Nanobody substitutions against a TrmB-family protein

The target was the transcription regulator TrmB N-terminal domain-containing protein from the TACK group, possibly a single domain of it.

Target sequence: MAKAANIKRKIQEEELLQILKEKGPLTRTELMEITGVPRTTLYDKLVKLILKGKVRKVPVKGNGRGRPKVYYEVVS

Starting nanobody, numbered sequentially rather than by an antibody scheme: QVQLQESGGGLVQAGGSLRLSCAASGTTISTNIMGWYRQAPGKERELVAGITSGGRALYADSVKSRFTISRDNAKNTVYLQMNSLKPEDTAVYYCAAYDETGYYGLYWGQGTQVTVSS

The predicted pose of the binder on its target:
Amino acid sequence: MAKAANIKRKIQEEELLQILKEKGPLTRTELMEITGVPRTTLYDKLVKLILKGKVRKVPVKGNGRGRPKVYYEVVS
Amino acid sequence: QVQLQESGGGLVQAGGSLRLSCAASGTTISTNIMGWYRQAPGKERELVAGITSGGRALYADSVKSRFTISRDNAKNTVYLQMNSLKPEDTAVYYCAAYDETGYYGLYWGQGTQVTVSS
């Protein structure tokens, strides 16, 4: 991953919400790849959106293979 | 069943301080995202502060530096320390929980009134 992607470290909640509306559900890794925003900054924004009731976590059950993926999606 | 009970509200003069408590049962707060919200008459409920399961605090811009969210995992209780209170902080304050292990949405307390007189 290119270091230049980290220069977009600040993302507005509305921009993140729009990405999820258009391309979601998405994992935090996928959001990082799309936006170039660090995983921890994305998590802080996602938590605010979850607390505002605009986004929810959707854990995907695994059959014991690998780690279960957690997706984020817009609350309709 | 998750239950959240707020306490610590009351009447306080501007410039004063209050500490709100939110006692939780039916869930373990250290596995939740916990939040404080407020709703003034005629306004929509707004997020005031949140604390992640890892203990990271997040704040609305309007209360940053004046309010502090914290938790005591042993007491299963979340706190909101409110300093330098202003009349604009007058509202019903609600505690809420988001269970990070489930699909289900936020759980709410019943609220506690905070009134800041000038």

All structures and binding outcomes here are computed predictions, with no measured affinities behind them.

Variant 1. G50L placed a leucine in the binder's CDR2, where the glycine had only grazed target L51. Predicted affinity fell sharply against the starting design, which remained the baseline. The variant had no reliable binding pose. The glycine probably left room for the target helix carrying L51, and a leucine would have crowded that space.

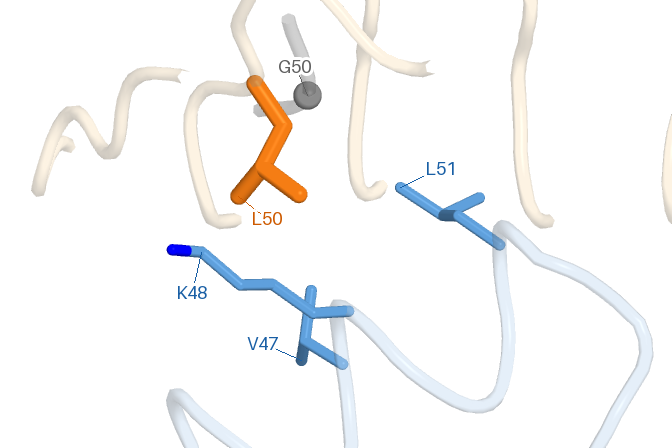
Binder G50L near target V47, K48 and L51, with the old side chain in gray, the new one in orange and target residues in blue. The close-ups each come from a single predicted structure, whose polar contacts are dashed; a bond that most other predictions lack is treated as absent in the text.

Variant 2. T52V changed a CDR2 threonine that rested against Y43 and V47 on the target helix. The substitution was predicted to weaken binding and was dropped. The complex could not be modelled with confidence. Valine has nearly the shape of threonine but lacks its hydroxyl, which suggests that the polar group mattered here.

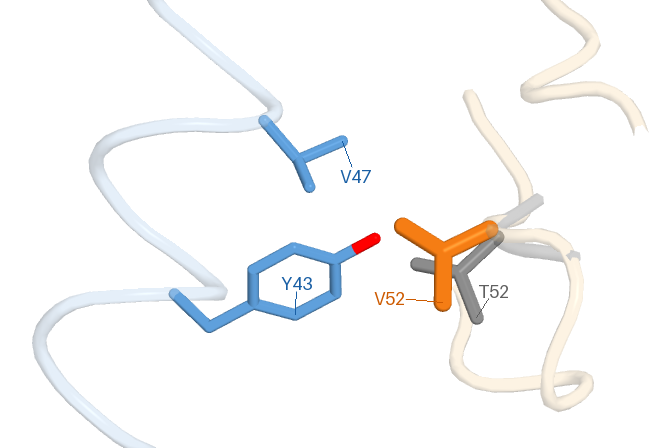
Binder T52V, laid onto the earlier design's pose, with target Y43 and V47.

Variant 3. R56Y replaced the CDR2 arginine that formed a salt bridge with target D44. Predicted binding was weaker, so the baseline stayed as it was. No dependable pose emerged. Tyrosine can donate a hydrogen bond but has no positive charge to pair with an aspartate, and losing that pairing was the likely cost.

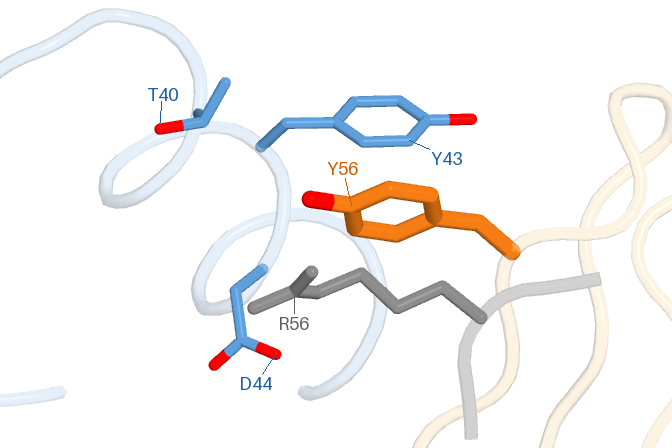
Binder R56Y with target T40, Y43 and D44.

Variant 4. T101Y put an aromatic ring in CDR3, at a threonine that had no consistent contact with the target. Predicted affinity rose, and this variant became the baseline. The tyrosine made no consistent contact either, so direct interactions did not explain the gain. An effect on the shape of the loop was one possibility.

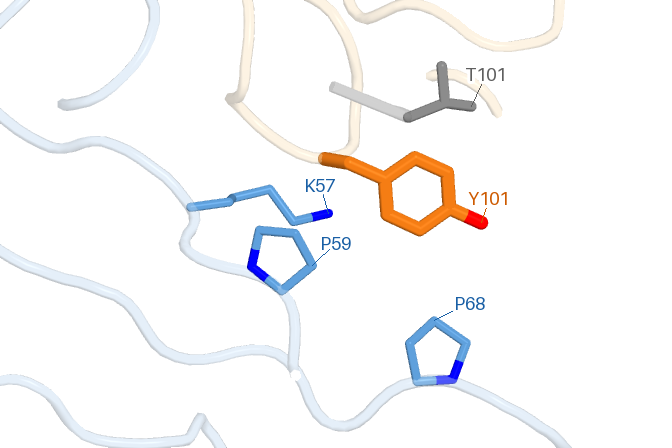
Binder T101Y with target K57, P59 and P68.

Variant 5. M34V shortened a CDR1 methionine that had only marginal contact with target L51. The substitution was predicted to stabilize the complex and was carried forward alongside T101Y. The valine was just as marginal to the interface, but binder Y98 in CDR3 now packed against target R56. Position 34 usually points into a nanobody's core, so a compact, branched hydrophobic residue may have helped indirectly by supporting the binding loops.

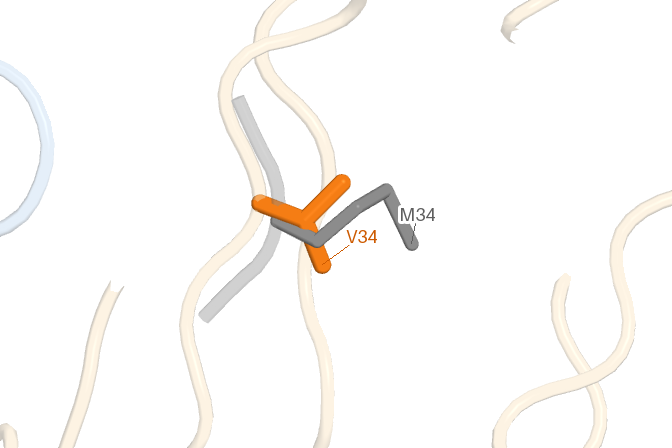
Binder M34V, with no target residue close enough to be drawn.

Variant 6. V34S exchanged the newly introduced valine, still at the fringe of target L51, for a small polar residue. Predicted binding was much weaker, and valine was retained. Serine brushed L51 in the same way, so the target contacts offered no explanation. If this side chain faced inward, serine would have left a cavity and placed a hydroxyl among hydrophobic neighbours.

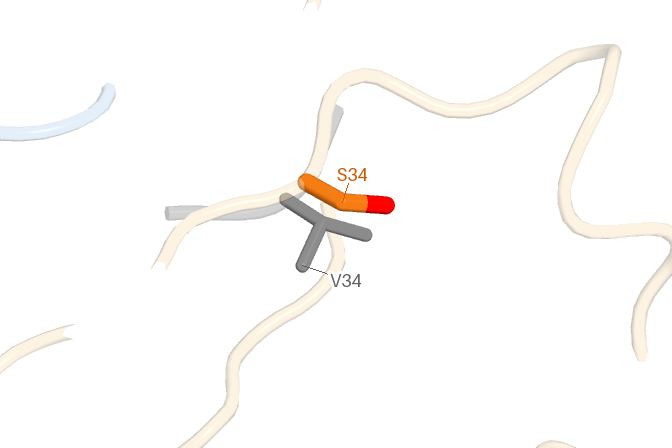
Binder V34S, with no target residue near enough to show.

Variant 7. Y59F removed the hydroxyl from a CDR2 tyrosine that, in this baseline, only lightly touched target K48. Predicted affinity fell and the substitution was set aside. Phenylalanine kept the light touch, and binder R56 even gained packing against target D44. These contacts did not account for the decline, though the hydroxyl may have had a role within the nanobody itself.

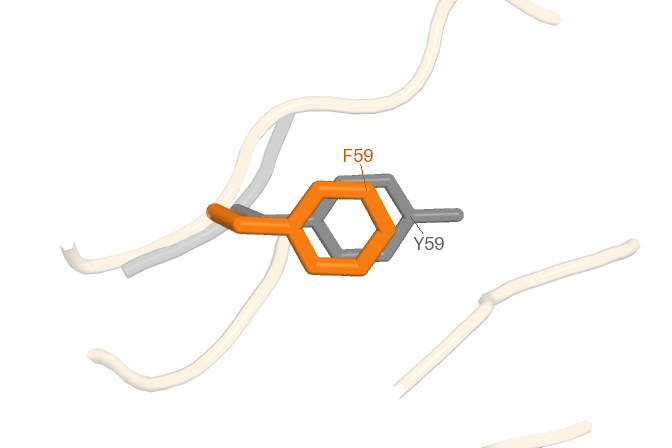
Binder Y59F, with no target residue within drawing range.

Variant 8. V34P introduced proline at the CDR1 valine that grazed target L51. This was predicted to destabilize the complex severely, and the baseline kept its valine. The variant could not be placed reliably on the target. Proline lacks a backbone NH and restricts the chain's geometry, so it probably disturbed the strand leading out of CDR1.

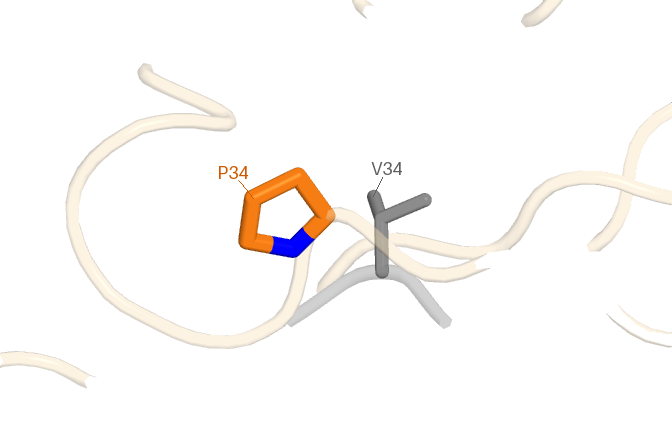
Binder V34P, with no target residue close enough to appear.

Variant 9. R56N put a short, neutral amide in place of the binder arginine paired with target D44. Predicted affinity dropped steeply, so arginine stayed. The asparagine made no lasting target contact, and binder Y104 in CDR3 also lost its packing on target P59. Together with R56Y, this suggested that the position needed a positive charge on a side chain long enough to reach the aspartate.

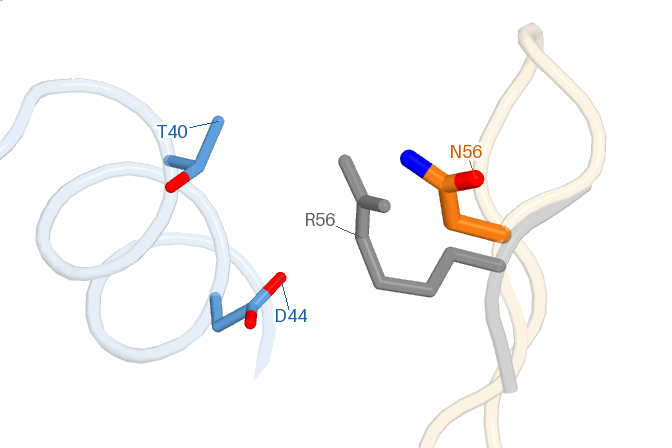
Binder R56N with target T40 and D44.

Variant 10. T52V was tried again, now on the baseline carrying M34V and T101Y, where the threonine still lay against target Y43 and V47. Once more predicted binding was weaker, and the substitution was not kept. This time the valine could be seen packing on the same residues, while binder Y98 lost its contact with target R56. Hydrophobic contact alone did not seem sufficient at position 52, and the hydroxyl may have helped hold CDR2 in shape.

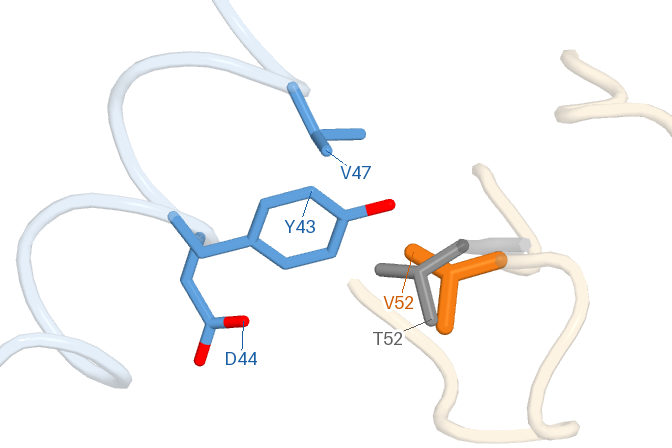
Binder T52V with target Y43, D44 and V47.

Variant 11. Y104E replaced a CDR3 tyrosine that packed against target V58 and P59. The substitution was predicted to weaken binding, leaving the baseline unchanged. Glutamate found no steady partner, despite the basic target residues R56 and K57 nearby. The valine and proline offered a nonpolar surface, which probably suited an aromatic ring better than a carboxylate.

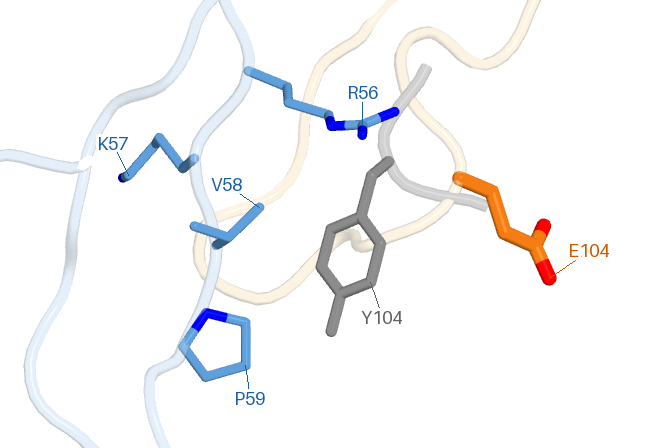
Binder Y104E with target R56, K57, V58 and P59.

Variant 12. G35L added a side chain at the end of CDR1, where the glycine made only glancing contact with target L51. Predicted affinity fell a long way, and glycine was kept. No convincing pose was obtained. As at binder position 50, the leucine probably occupied space that the target helix needed.

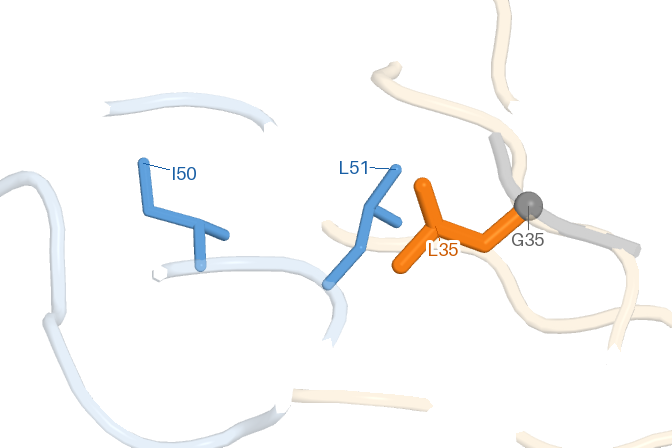
Binder G35L, laid onto the earlier design's pose, with target I50 and L51.

Variant 13. L58F enlarged a CDR2 leucine that lay along the target helix against D44, V47 and K48. The substitution was predicted to strengthen binding and joined M34V and T101Y in the new baseline. The phenylalanine kept V47 and K48 and traded D44 for L51, so the broader ring probably covered the helix's hydrophobic face better.

Other contacts shifted too. Binder R56 gained packing on target D44, binder Y101 packed on target R67, and binder E100 exchanged its salt bridge with target K57 for a backbone hydrogen bond to that residue. Binder Y104 lost target P59, and binder L106 lost target L51. The gain could therefore not be assigned to the ring's own contacts alone.

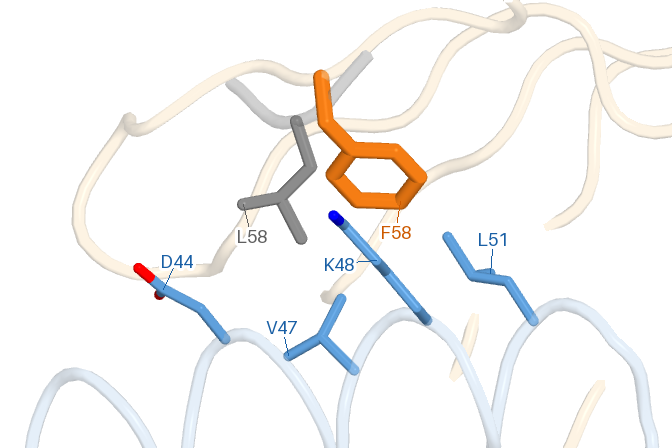
Binder L58F with target D44, V47, K48 and L51.

Variant 14. Y98L changed the CDR3 tyrosine that packed on target I50 and K57 and hydrogen-bonded to the K57 backbone. Predicted binding was far weaker, and tyrosine remained. Leucine preserved the packing but could not make the hydrogen bond. Binder E100 also lost its backbone bond to K57, and binder Y101 came away from target R67 and P68. The tyrosine seemed to anchor the surrounding stretch of CDR3 to the target.

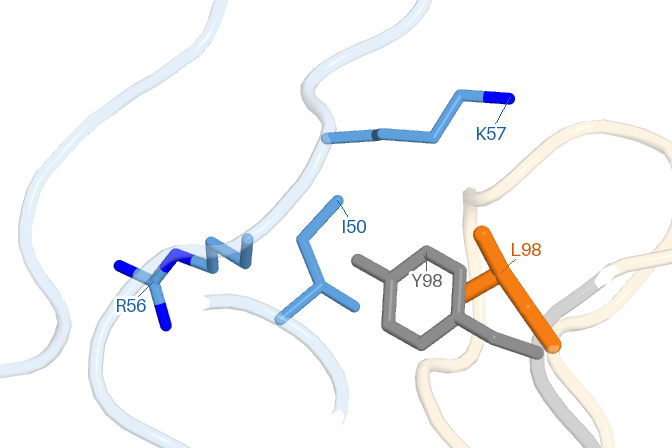
Binder Y98L with target I50, R56 and K57.

Variant 15. Y98R put a long, positively charged residue at the same tyrosine, with its packing on target I50 and K57 and its bond to the K57 backbone. The complex was predicted to be greatly destabilized, and the substitution was discarded. The variant had no trustworthy pose. Arginine can donate hydrogen bonds, but its charge probably sat poorly beside target R56 and K57, and like leucine it lacked the rigid ring that positioned tyrosine's hydroxyl.

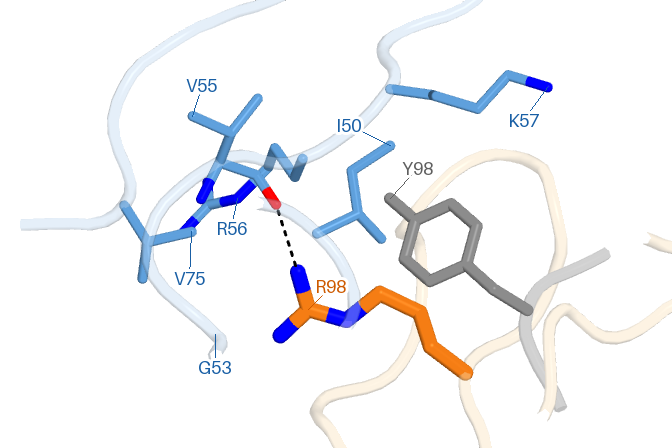
Binder Y98R with target I50, G53, V55, R56, K57 and V75.

Variant 16. S53T added a methyl group to a CDR2 serine that hydrogen-bonded to target Y43. Predicted affinity was essentially unchanged, and the baseline kept serine. Threonine made the same hydrogen bond. Both residues carry a hydroxyl, and the extra methyl apparently neither helped nor interfered.

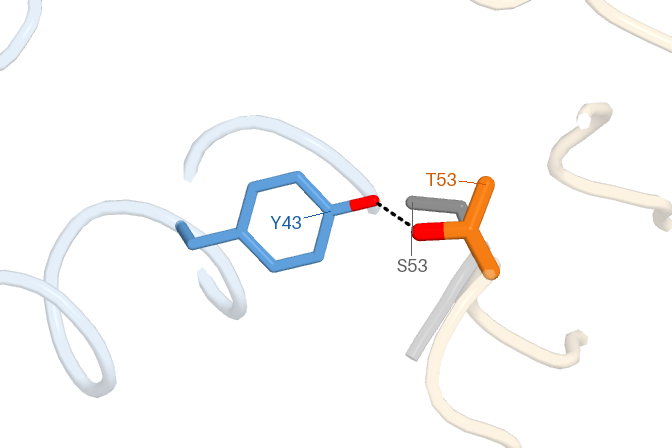
Binder S53T with target Y43.

Variant 17. G35I placed isoleucine at the CDR1 glycine on the edge of target L51. The substitution was predicted to weaken binding greatly and was not adopted. As with leucine, the binding pose was uncertain. Moving the branch point closer to the backbone apparently did nothing to relieve the crowding.

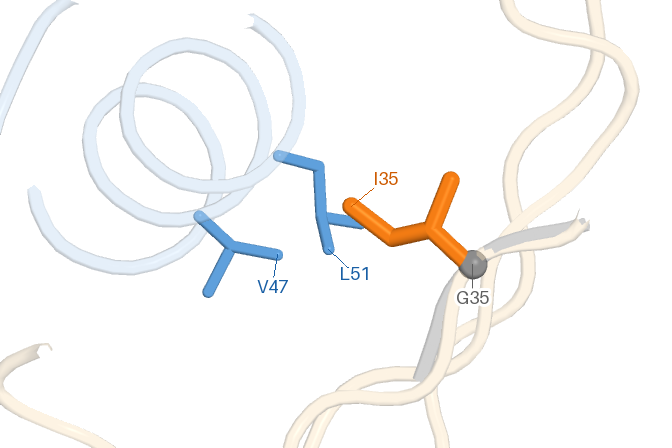
Binder G35I, laid onto the earlier design's pose, with target V47 and L51.

Variant 18. G35N tried a smaller, polar side chain at the same glycine beside target L51. Predicted affinity again fell sharply, and the baseline stood. This variant also lacked a reliable pose. Since polar and hydrophobic replacements fared alike, lack of room was the simplest explanation, although glycine's backbone freedom may also have mattered.

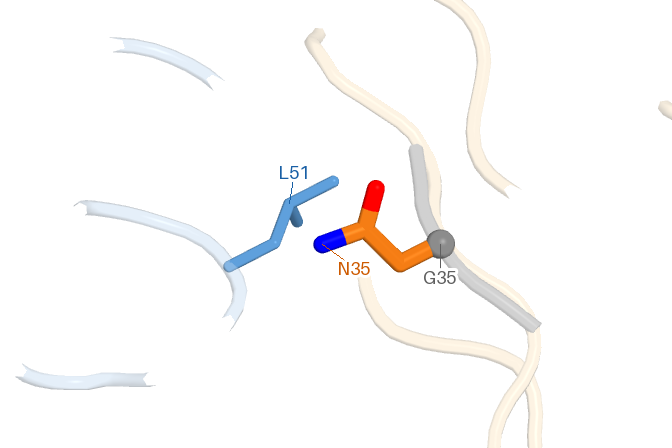
Binder G35N, laid onto the earlier design's pose, with target L51.

The best design overall was variant 13, carrying M34V, L58F and T101Y. Its predicted binding was much stronger than that of the starting nanobody, and its interface was modelled with confidence.

Final sequence: QVQLQESGGGLVQAGGSLRLSCAASGTTISTNIVGWYRQAPGKERELVAGITSGGRAFYADSVKSRFTISRDNAKNTVYLQMNSLKPEDTAVYYCAAYDEYGYYGLYWGQGTQVTVSS

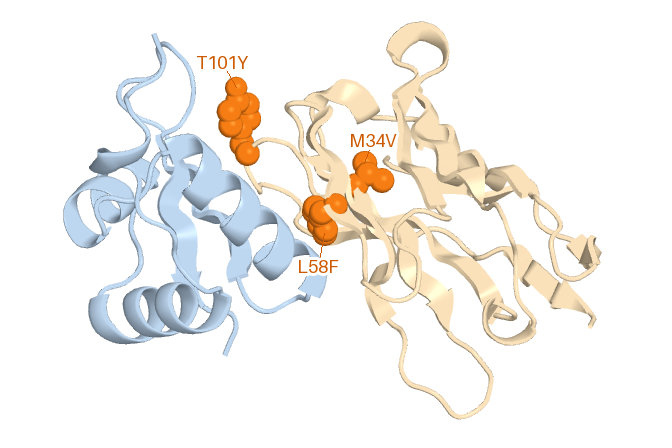
The whole final complex, with the target in pale blue, the binder in pale orange and the side chains that differ from the start as orange spheres.

On the target helix, the predictions favored hydrophobic cover for V47 and L51. Binder I33 and F58 packed on both, with phenylalanine preferred to leucine at 58. Framework Y37 and L47, which were never varied, also packed on L51, and Y37 hydrogen-bonded to its backbone. Glycine was favored at binder positions 35 and 50, probably to leave room for this helix. Toward the helix's other end, the preferred pattern was arginine at binder 56 for target D44, threonine at binder 52 against target Y43 and V47, and serine or threonine at binder 53 to hydrogen-bond with Y43.

On the adjoining target strand and loop, the predictions favored aromatic residues in CDR3. Binder Y98 combined packing on I50 and K57 with a hydrogen bond to the K57 backbone, and E100 added a backbone bond to K57. Binder Y101 packed on target R67 and P68, and Y103 on target P59 and P68. Away from the main contacts, valine was the best residue tried at binder 34, and tyrosine was preferred to phenylalanine at 59.

The predictions argued against bulk at binder positions 35 and 50, serine or proline at 34, neutral replacements for R56, leucine or arginine at 98, glutamate at 104, and removal of the hydroxyl at 52 or 59.